Client: A histidine sits in a loop at this site, amid a surface rich in arginine and lysine. The target is small ribosomal subunit protein uS19 from Methanobrevibacter smithii.

Target sequence: MARKIFKYKGYTLEELQDMSLEEVMELFPARQRRSLKRGFLPRQQIVLDKMRKLNKEGSKDGRPVVIRTHCRDMIVLPEMVGTTFGIYNGQNFVEVTIEPEMIGCYFGEFAPTRQKVQHGDPGMGATRSSMFVPLK

My starting minibinder, 93 residues long: QEYSFEQLRDAFYMILLDEEDQSEENREAAEKIKASKTEDELISVIGQVMREGIMPAEELISQAVNSPLAEILEKVIKANPQYKDLYERIKNQ

Predicted structure:
Amino acid sequence: MARKIFKYKGYTLEELQDMSLEEVMELFPARQRRSLKRGFLPRQQIVLDKMRKLNKEGSKDGRPVVIRTHCRDMIVLPEMVGTTFGIYNGQNFVEVTIEPEMIGCYFGEFAPTRQKVQHGDPGMGATRSSMFVPLK
Amino acid sequence: QEYSFEQLRDAFYMILLDEEDQSEENREAAEKIKASKTEDELISVIGQVMREGIMPAEELISQAVNSPLAEILEKVIKANPQYKDLYERIKNQ
Repeated sequence: MARKIFKYKGYTLEELQDMSLEEVMELFPARQRRSLKRGFLPRQQIVLDKMRKLNKEGSKDGRPVVIRTHCRDMIVLPEMVGTTFGIYNGQNFVEVTIEPEMIGCYFGEFAPTRQKVQHGDPGMGATRSSMFVPLK
Repeated sequence: QEYSFEQLRDAFYMILLDEEDQSEENREAAEKIKASKTEDELISVIGQVMREGIMPAEELISQAVNSPLAEILEKVIKANPQYKDLYERIKNQ
């Protein structure tokens, strides 16, 4: 059975990893591209710095390292492939090892938030009761 | 690149939130960081975090040095000179 070769917009993973951020971001959807053009926030840069330090030095004892983060708005970059992140979902850090197919997505897509129970909806006393309009 | 106080504060806030073990003390300290309205308040709270051992000073310094947070960290060390030697060792790694 033949192995499926990963391509993103016609580029292999190796090609993507050799690109500058400016080149890679032009391949992303418009929202991600605009976000990346503004630059990383300090809280996002901390995550990147941890990942880059891990890639350069390896783990201290050779054990797998999980980089925990609340940055659900981080965009998956090609240099992150193979790194394991613990992405916060509102309760727990969900461990996610980055696959090539995740490039360009947000971290939060891989750690879905727990769905709220719908009773207690802010629509209580709101406008669309079939019987009353409480205020102007 | 220039960052607002709120962006730098939020990065310190997330350093505490991203700790492996989530004690009530850690969460309370993180909320004090988030509630800080001035740089002086932020420096004071971060100093308290290190002095009270809420987070190991070595770990906090390691994450903040050589990052966008470096300038605020330096001011924290100035206000807490007992950490000067530790800071210099980590900075020079």

How does the binder meet that histidine?

Consultant: Its first helix surrounds target H70 with M14, L17 and D18, and also lies against target P42, R43 and I46. Structures and outcomes here are all computed predictions, with no laboratory measurement behind them.

Client: Does A11G+M14H+S62D compromise recognition of the target?

Consultant: No, predicted recognition improves, making this variant our reference, the design to beat. In helix 1, G11 only grazes target P42 and R43, where alanine packed, while H14 keeps methionine's contacts with target R43 and H70. In helix 4, D62 turns a faint contact with target K53 into a salt bridge, and binder D10 gains another with R43. Charge pairing plausibly helps, though the three changes share the credit.

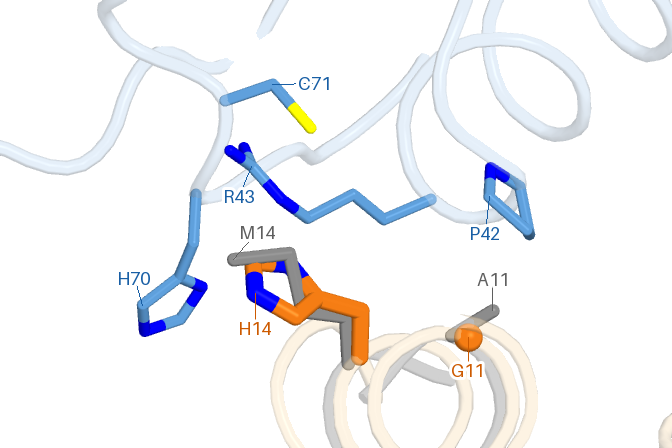
M14H and A11G, old side chains gray and new orange, with target P42, R43, H70 and C71 in blue. Each close-up shows one of several predicted models, with close polar atoms joined by dashes; some don't hold up in repeat predictions, and the text doesn't count them.

Client: Does reverting with G11A confer improved recognition?

Consultant: No, modelled recognition worsens, so glycine stays. Alanine rests against target P42 and R43 again, but binder Y3 leaves L41, H14 leaves H70, and D18 loses its backbone hydrogen bond to R68. Even one methyl group may shift how the helix sits.

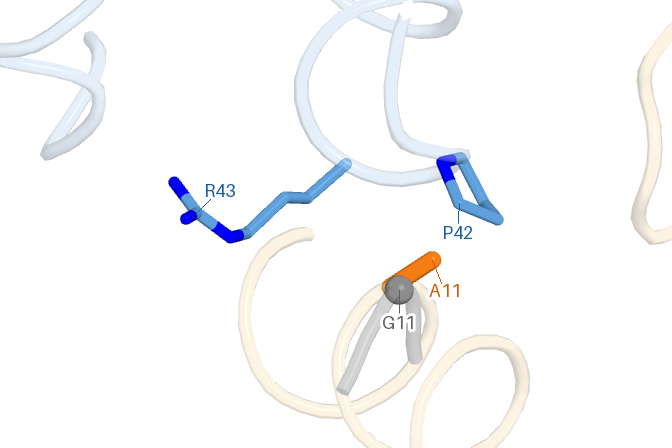
G11A beside target P42 and R43.

Client: I need a binder at least as good as the reference. Does D18N+D62W+Q63D clear that bar?

Consultant: No, it is predicted to fall far short. The changes remove the charge at binder 18, the acid paired with target K53, and the glutamine hydrogen-bonded to target K50. The variant cannot be placed reliably, so its contacts are unknown, and no single change can be blamed.

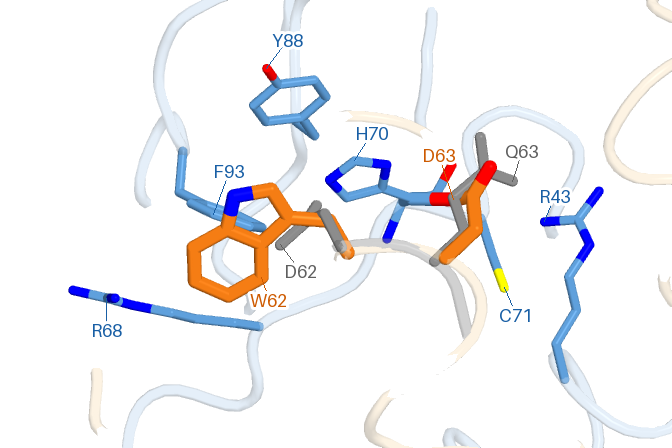
D62W and Q63D, with the old binder laid onto the new pose, near target R43, R68, H70 and F93.

Client: Is D18Y an upgrade over the reference for binding?

Consultant: No, it's a large predicted downgrade, with no dependable binding arrangement. Binder D18 nestles against target R68 and T69 and hydrogen-bonds to both the backbone and side chain of H70. A bulky, neutral tyrosine probably cannot reproduce that compact polar fit.

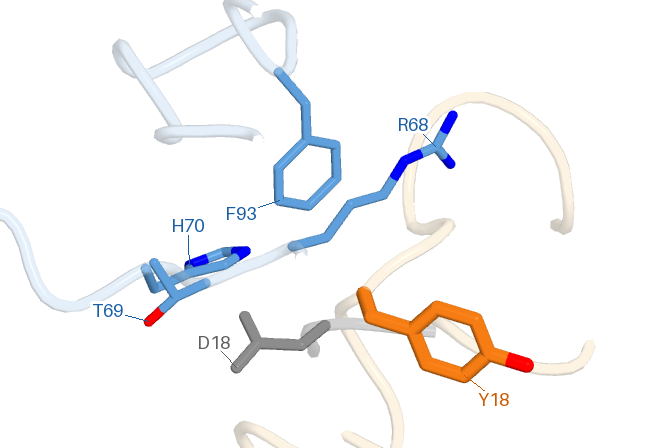
D18Y with target R68, T69, H70 and F93.

Client: Does S67N compromise recognition?

Consultant: Yes, predicted recognition suffers. The binder's loop serine only brushes target I46 and D49. Asparagine reaches D49 with a hydrogen bond, but binder P68 loses its packing against P42, and H14 against H70. The new bond may come at the expense of the surrounding fit.

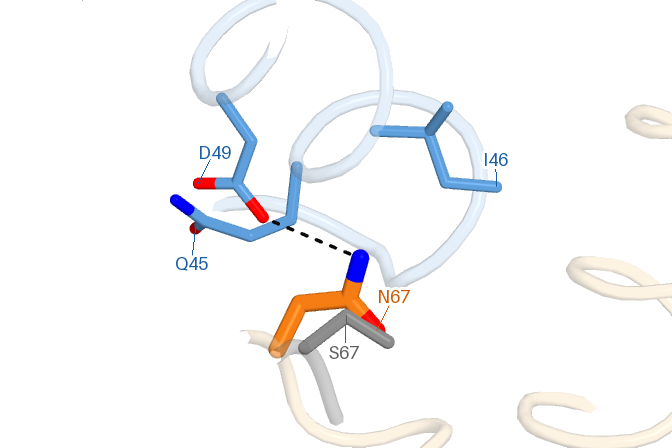
S67N near target Q45, I46 and D49.

Client: Does G11A+H14Q+E19M confer improved recognition?

Consultant: No, computed recognition is about the same, and the reference stands. Binder A11 regains contact with target P42 and R43, while D10 loses its salt bridge. Q14 keeps histidine's packing and adds a hydrogen bond to the backbone of target R43; M19 stays as peripheral as glutamate. Since alanine alone hurts, its companions may compensate.

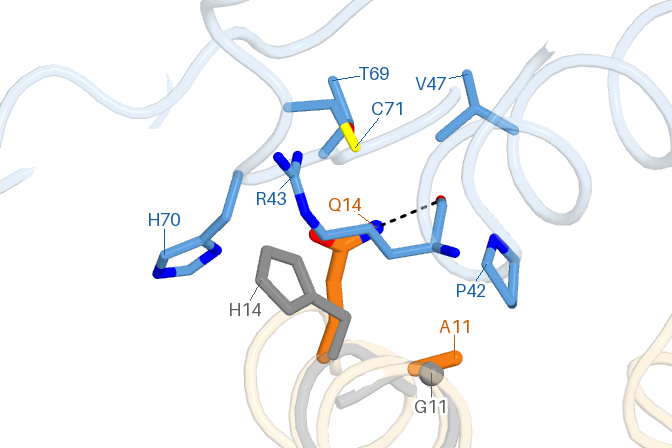
H14Q and G11A with target P42, R43, T69 and H70.

Client: Does Y13E+K37R+K84R clear the bar set by the reference?

Consultant: Yes, it surpasses it in the prediction, and all three changes carry forward. None of these binder positions touches the target consistently, before or after, so contacts don't explain the gain.

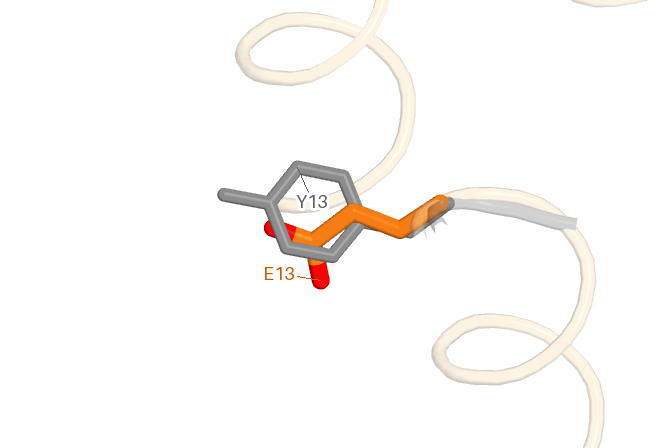
Y13E, with no target residue close enough to draw.

Client: Is D21N+E28Q+K78E an upgrade for binding?

Consultant: Yes, it's a predicted upgrade and becomes the reference. Two binder acids become amides and a lysine becomes an acid, all without lasting target contact. Again, the interface offers no explanation.

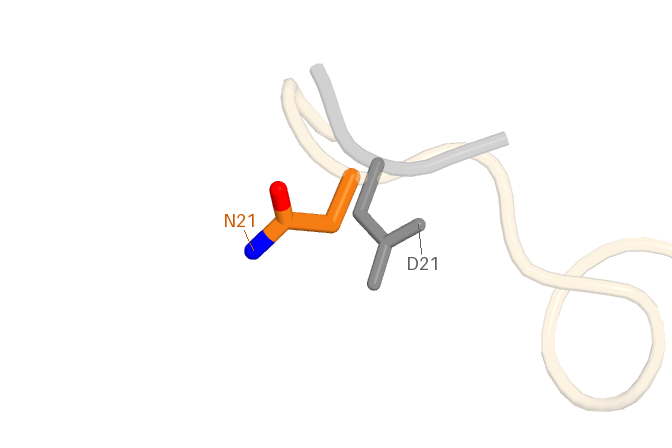
D21N, with no target residue in drawing range.

Client: Does Q48H compromise recognition?

Consultant: No, modelled recognition is essentially unaffected. Neither glutamine nor histidine engages the target steadily from this spot in binder helix 3. The reference keeps Q48.

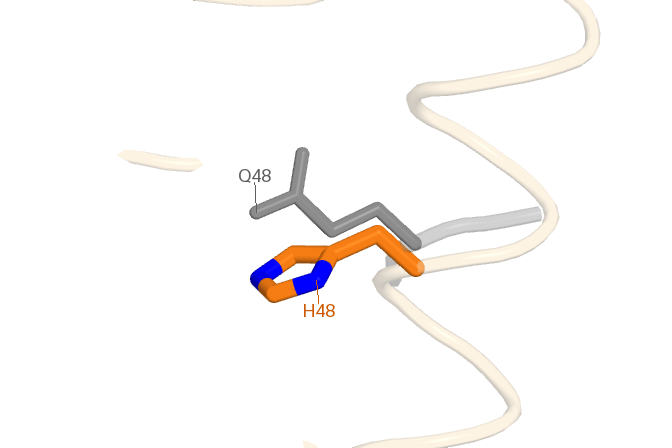
Q48H, with no target residue near enough to show.

Client: Does E19S confer improved recognition?

Consultant: Yes, predicted recognition improves slightly, and serine joins the reference. Glutamate in this binder loop skims target R68 and F93, whereas serine skims only R68. Such faint contacts give no clear reason for the small gain.

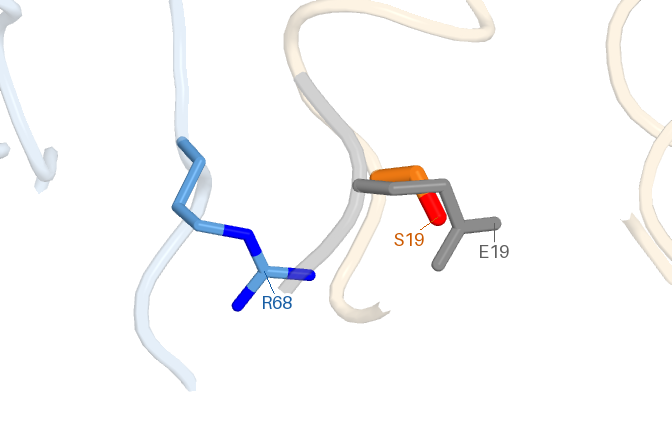
E19S beside target R68.

Client: I need to at least match the reference. Does Q1T+Q7L+D18E manage that?

Consultant: No, it is expected to fall short. Binder T1 gives up fleeting contacts, and L7 keeps glutamine's packing against target L41 and P42. E18 retains most of aspartate's contacts but trades the hydrogen bond to the target H70 side chain for one to T69. Despite gains at binder H14 and S19, Y3 loses target L41 and L69 loses I46. The longer acid may disturb the fit, though its effect isn't isolated.

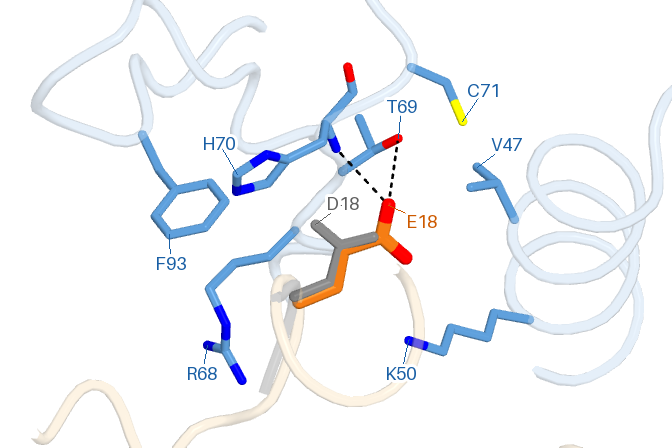
D18E with target K50, R68, T69, H70 and F93.

Client: Is Y3W+I15L+D18N an upgrade over the reference?

Consultant: No, it's a large computed downgrade, and the binder sits differently. Its residue 3 leaves target F40, L41 and P42 for E101, M102 and F110. Residue 15 leaves target I46 and hardly reaches E109, while residue 18 swaps the H70 loop for a backbone hydrogen bond to target R31. Altering three contact points together apparently undoes the original fit.

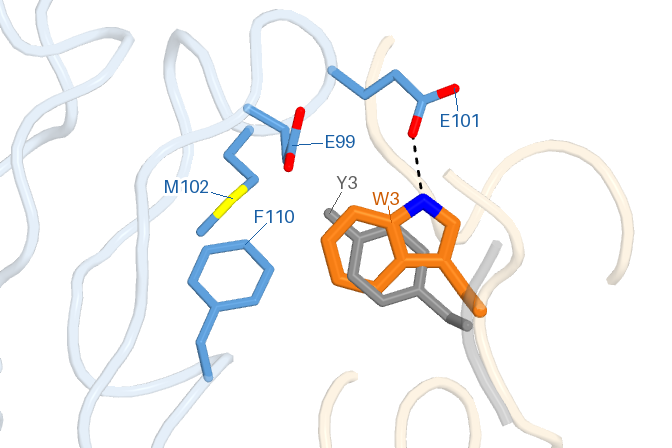
Y3W, with the old binder laid onto the new pose, near target E99, E101, M102 and F110.

Client: Does H14M compromise recognition?

Consultant: Yes, slightly, in the prediction, so histidine stays. In the current reference, binder H14 leans only on target R43. Methionine also reaches H70, and binder E20 gains a salt bridge with R68, but D10 loses its bridge with R43 and Y3 its contact with L41. The trade seems mildly unfavorable, with no obvious single cause.

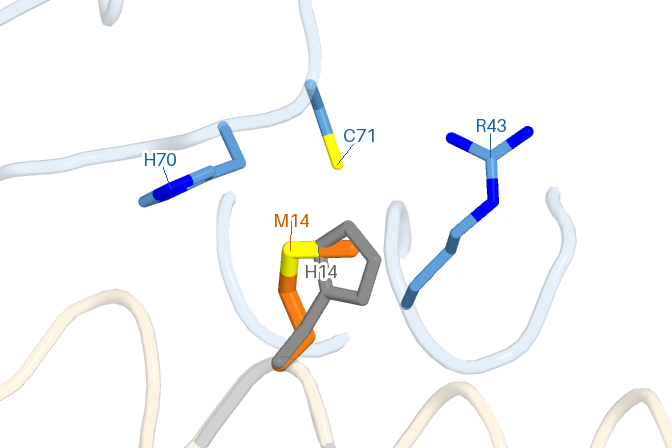
H14M beside target R43, H70 and C71.

Client: Does I43V+S44A+E71G confer improved recognition?

Consultant: No, predicted recognition is about level, so the reference is unchanged. These positions in binder helices 3 and 5 make no sustained target contact with either set of side chains.

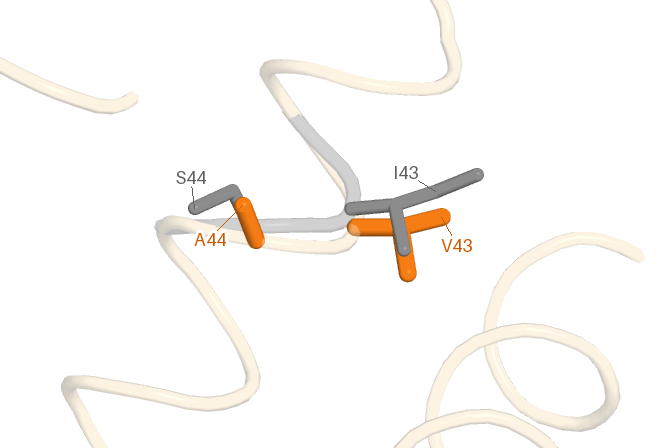
I43V and S44A, with no target residue close enough to draw.

Client: Does H14I+L17N+P68I meet the standard of the reference?

Consultant: No, modelled binding falls far short, with no trustworthy placement. In the reference, binder H14 rests on target R43, L17 on H70, and P68 on P42 and Q45. Making leucine polar, removing a rigid loop proline and putting a beta-branched residue in the helix could each contribute.

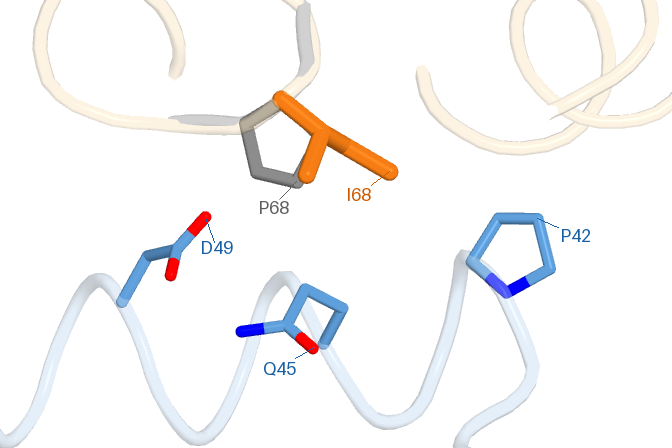
P68I, with the old binder laid onto the new pose, near target P42, Q45 and D49.

Client: Is I15E+D18R+Q63E an upgrade for binding?

Consultant: No, it's a predicted downgrade. Binder E15 still meets target I46, but sets a charge against a hydrophobic side chain. R18 keeps hold of target R68, yet loses the H70 bonds and brings positive charge near K50. Binder E63 gains a salt bridge with K50 and H14 gains hydrogen bonds, while D10 and D62 lose their bridges. The mismatches probably outweigh the additions.

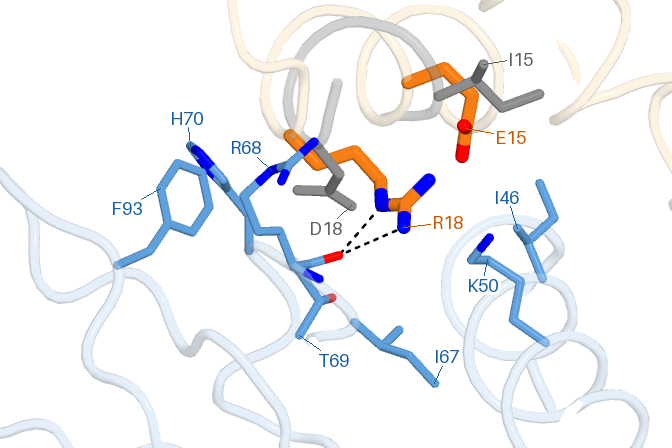
D18R and I15E with target I46, K50, R68 and H70.

Client: Does Q1T+Y3F+E20Q compromise recognition?

Consultant: No, computed recognition holds about steady, and the reference stays. Lacking tyrosine's hydroxyl, binder F3 loses the hydrogen bond to the target F40 backbone; it also leaves L41 but keeps P42. T1 disengages, Q20 loosens from target R68, and binder D10 and D18 each lose a polar contact. New contacts, including hydrogen bonds from binder S19 to R68 and R27 to Y88, may compensate.

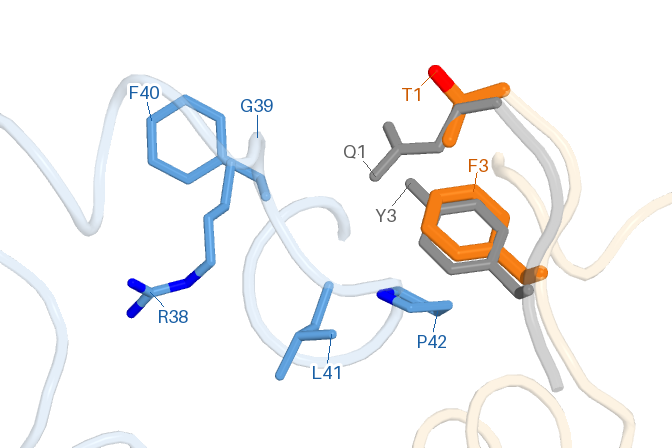
Y3F and Q1T with target R38, G39, F40, L41 and P42.

Client: Does Q7N confer improved recognition?

Consultant: No, predicted recognition hardly moves, so Q7 remains. The shorter asparagine keeps target P42 but no longer reaches L41. Binder H14 gains contact with H70 while D10 loses its bridge to R43, suggesting that bridge is dispensable.

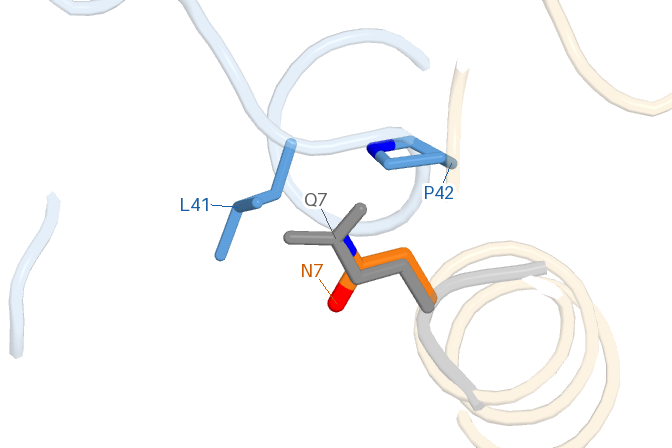
Q7N beside target L41 and P42.

Client: Which design comes out best overall?

Consultant: The one carrying A11G+Y13E+M14H+E19S+D21N+E28Q+K37R+S62D+K78E+K84R. Its predicted binding is far better than the starting design's, and its interface is modelled with confidence.

Final sequence: QEYSFEQLRDGFEHILLDSENQSEENRQAAEKIKASRTEDELISVIGQVMREGIMPAEELIDQAVNSPLAEILEKVIEANPQYRDLYERIKNQ

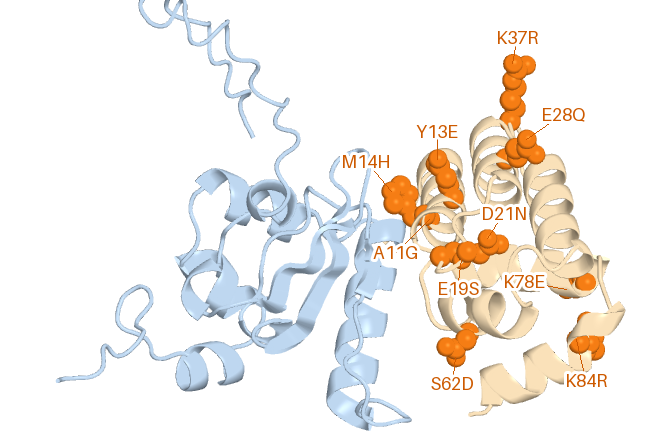
The final complex, target pale blue and binder pale orange, with side chains that differ from the start as orange spheres.

Client: What does this target want from a binder?

Consultant: The predictions favor a short acid at binder 18, fitted against target R68, T69 and H70. Every variant replacing that aspartate fares worse, although only tyrosine appears alone. They also favor glycine over alanine at binder 11 and, slightly, histidine over methionine at 14.

The preferred interface pairs binder D62 with target K53, Q63 with K50 and, less essentially, D10 with R43. Nonpolar packing comes from binder I15 and L69 on target I46, L17 on H70, and P68 and an aromatic residue at 3 on P42. Support for these comes from contacts and combined changes, so their individual weights are uncertain. Binder 7 accepts either amide, serine has a slight edge over glutamate at 19, and changes away from the interface can matter too.

The predictions argue against bulk or positive charge at binder 18, asparagine at 67, and replacing several packing residues at once. An added hydrogen bond or salt bridge should always be weighed against the contacts lost around it.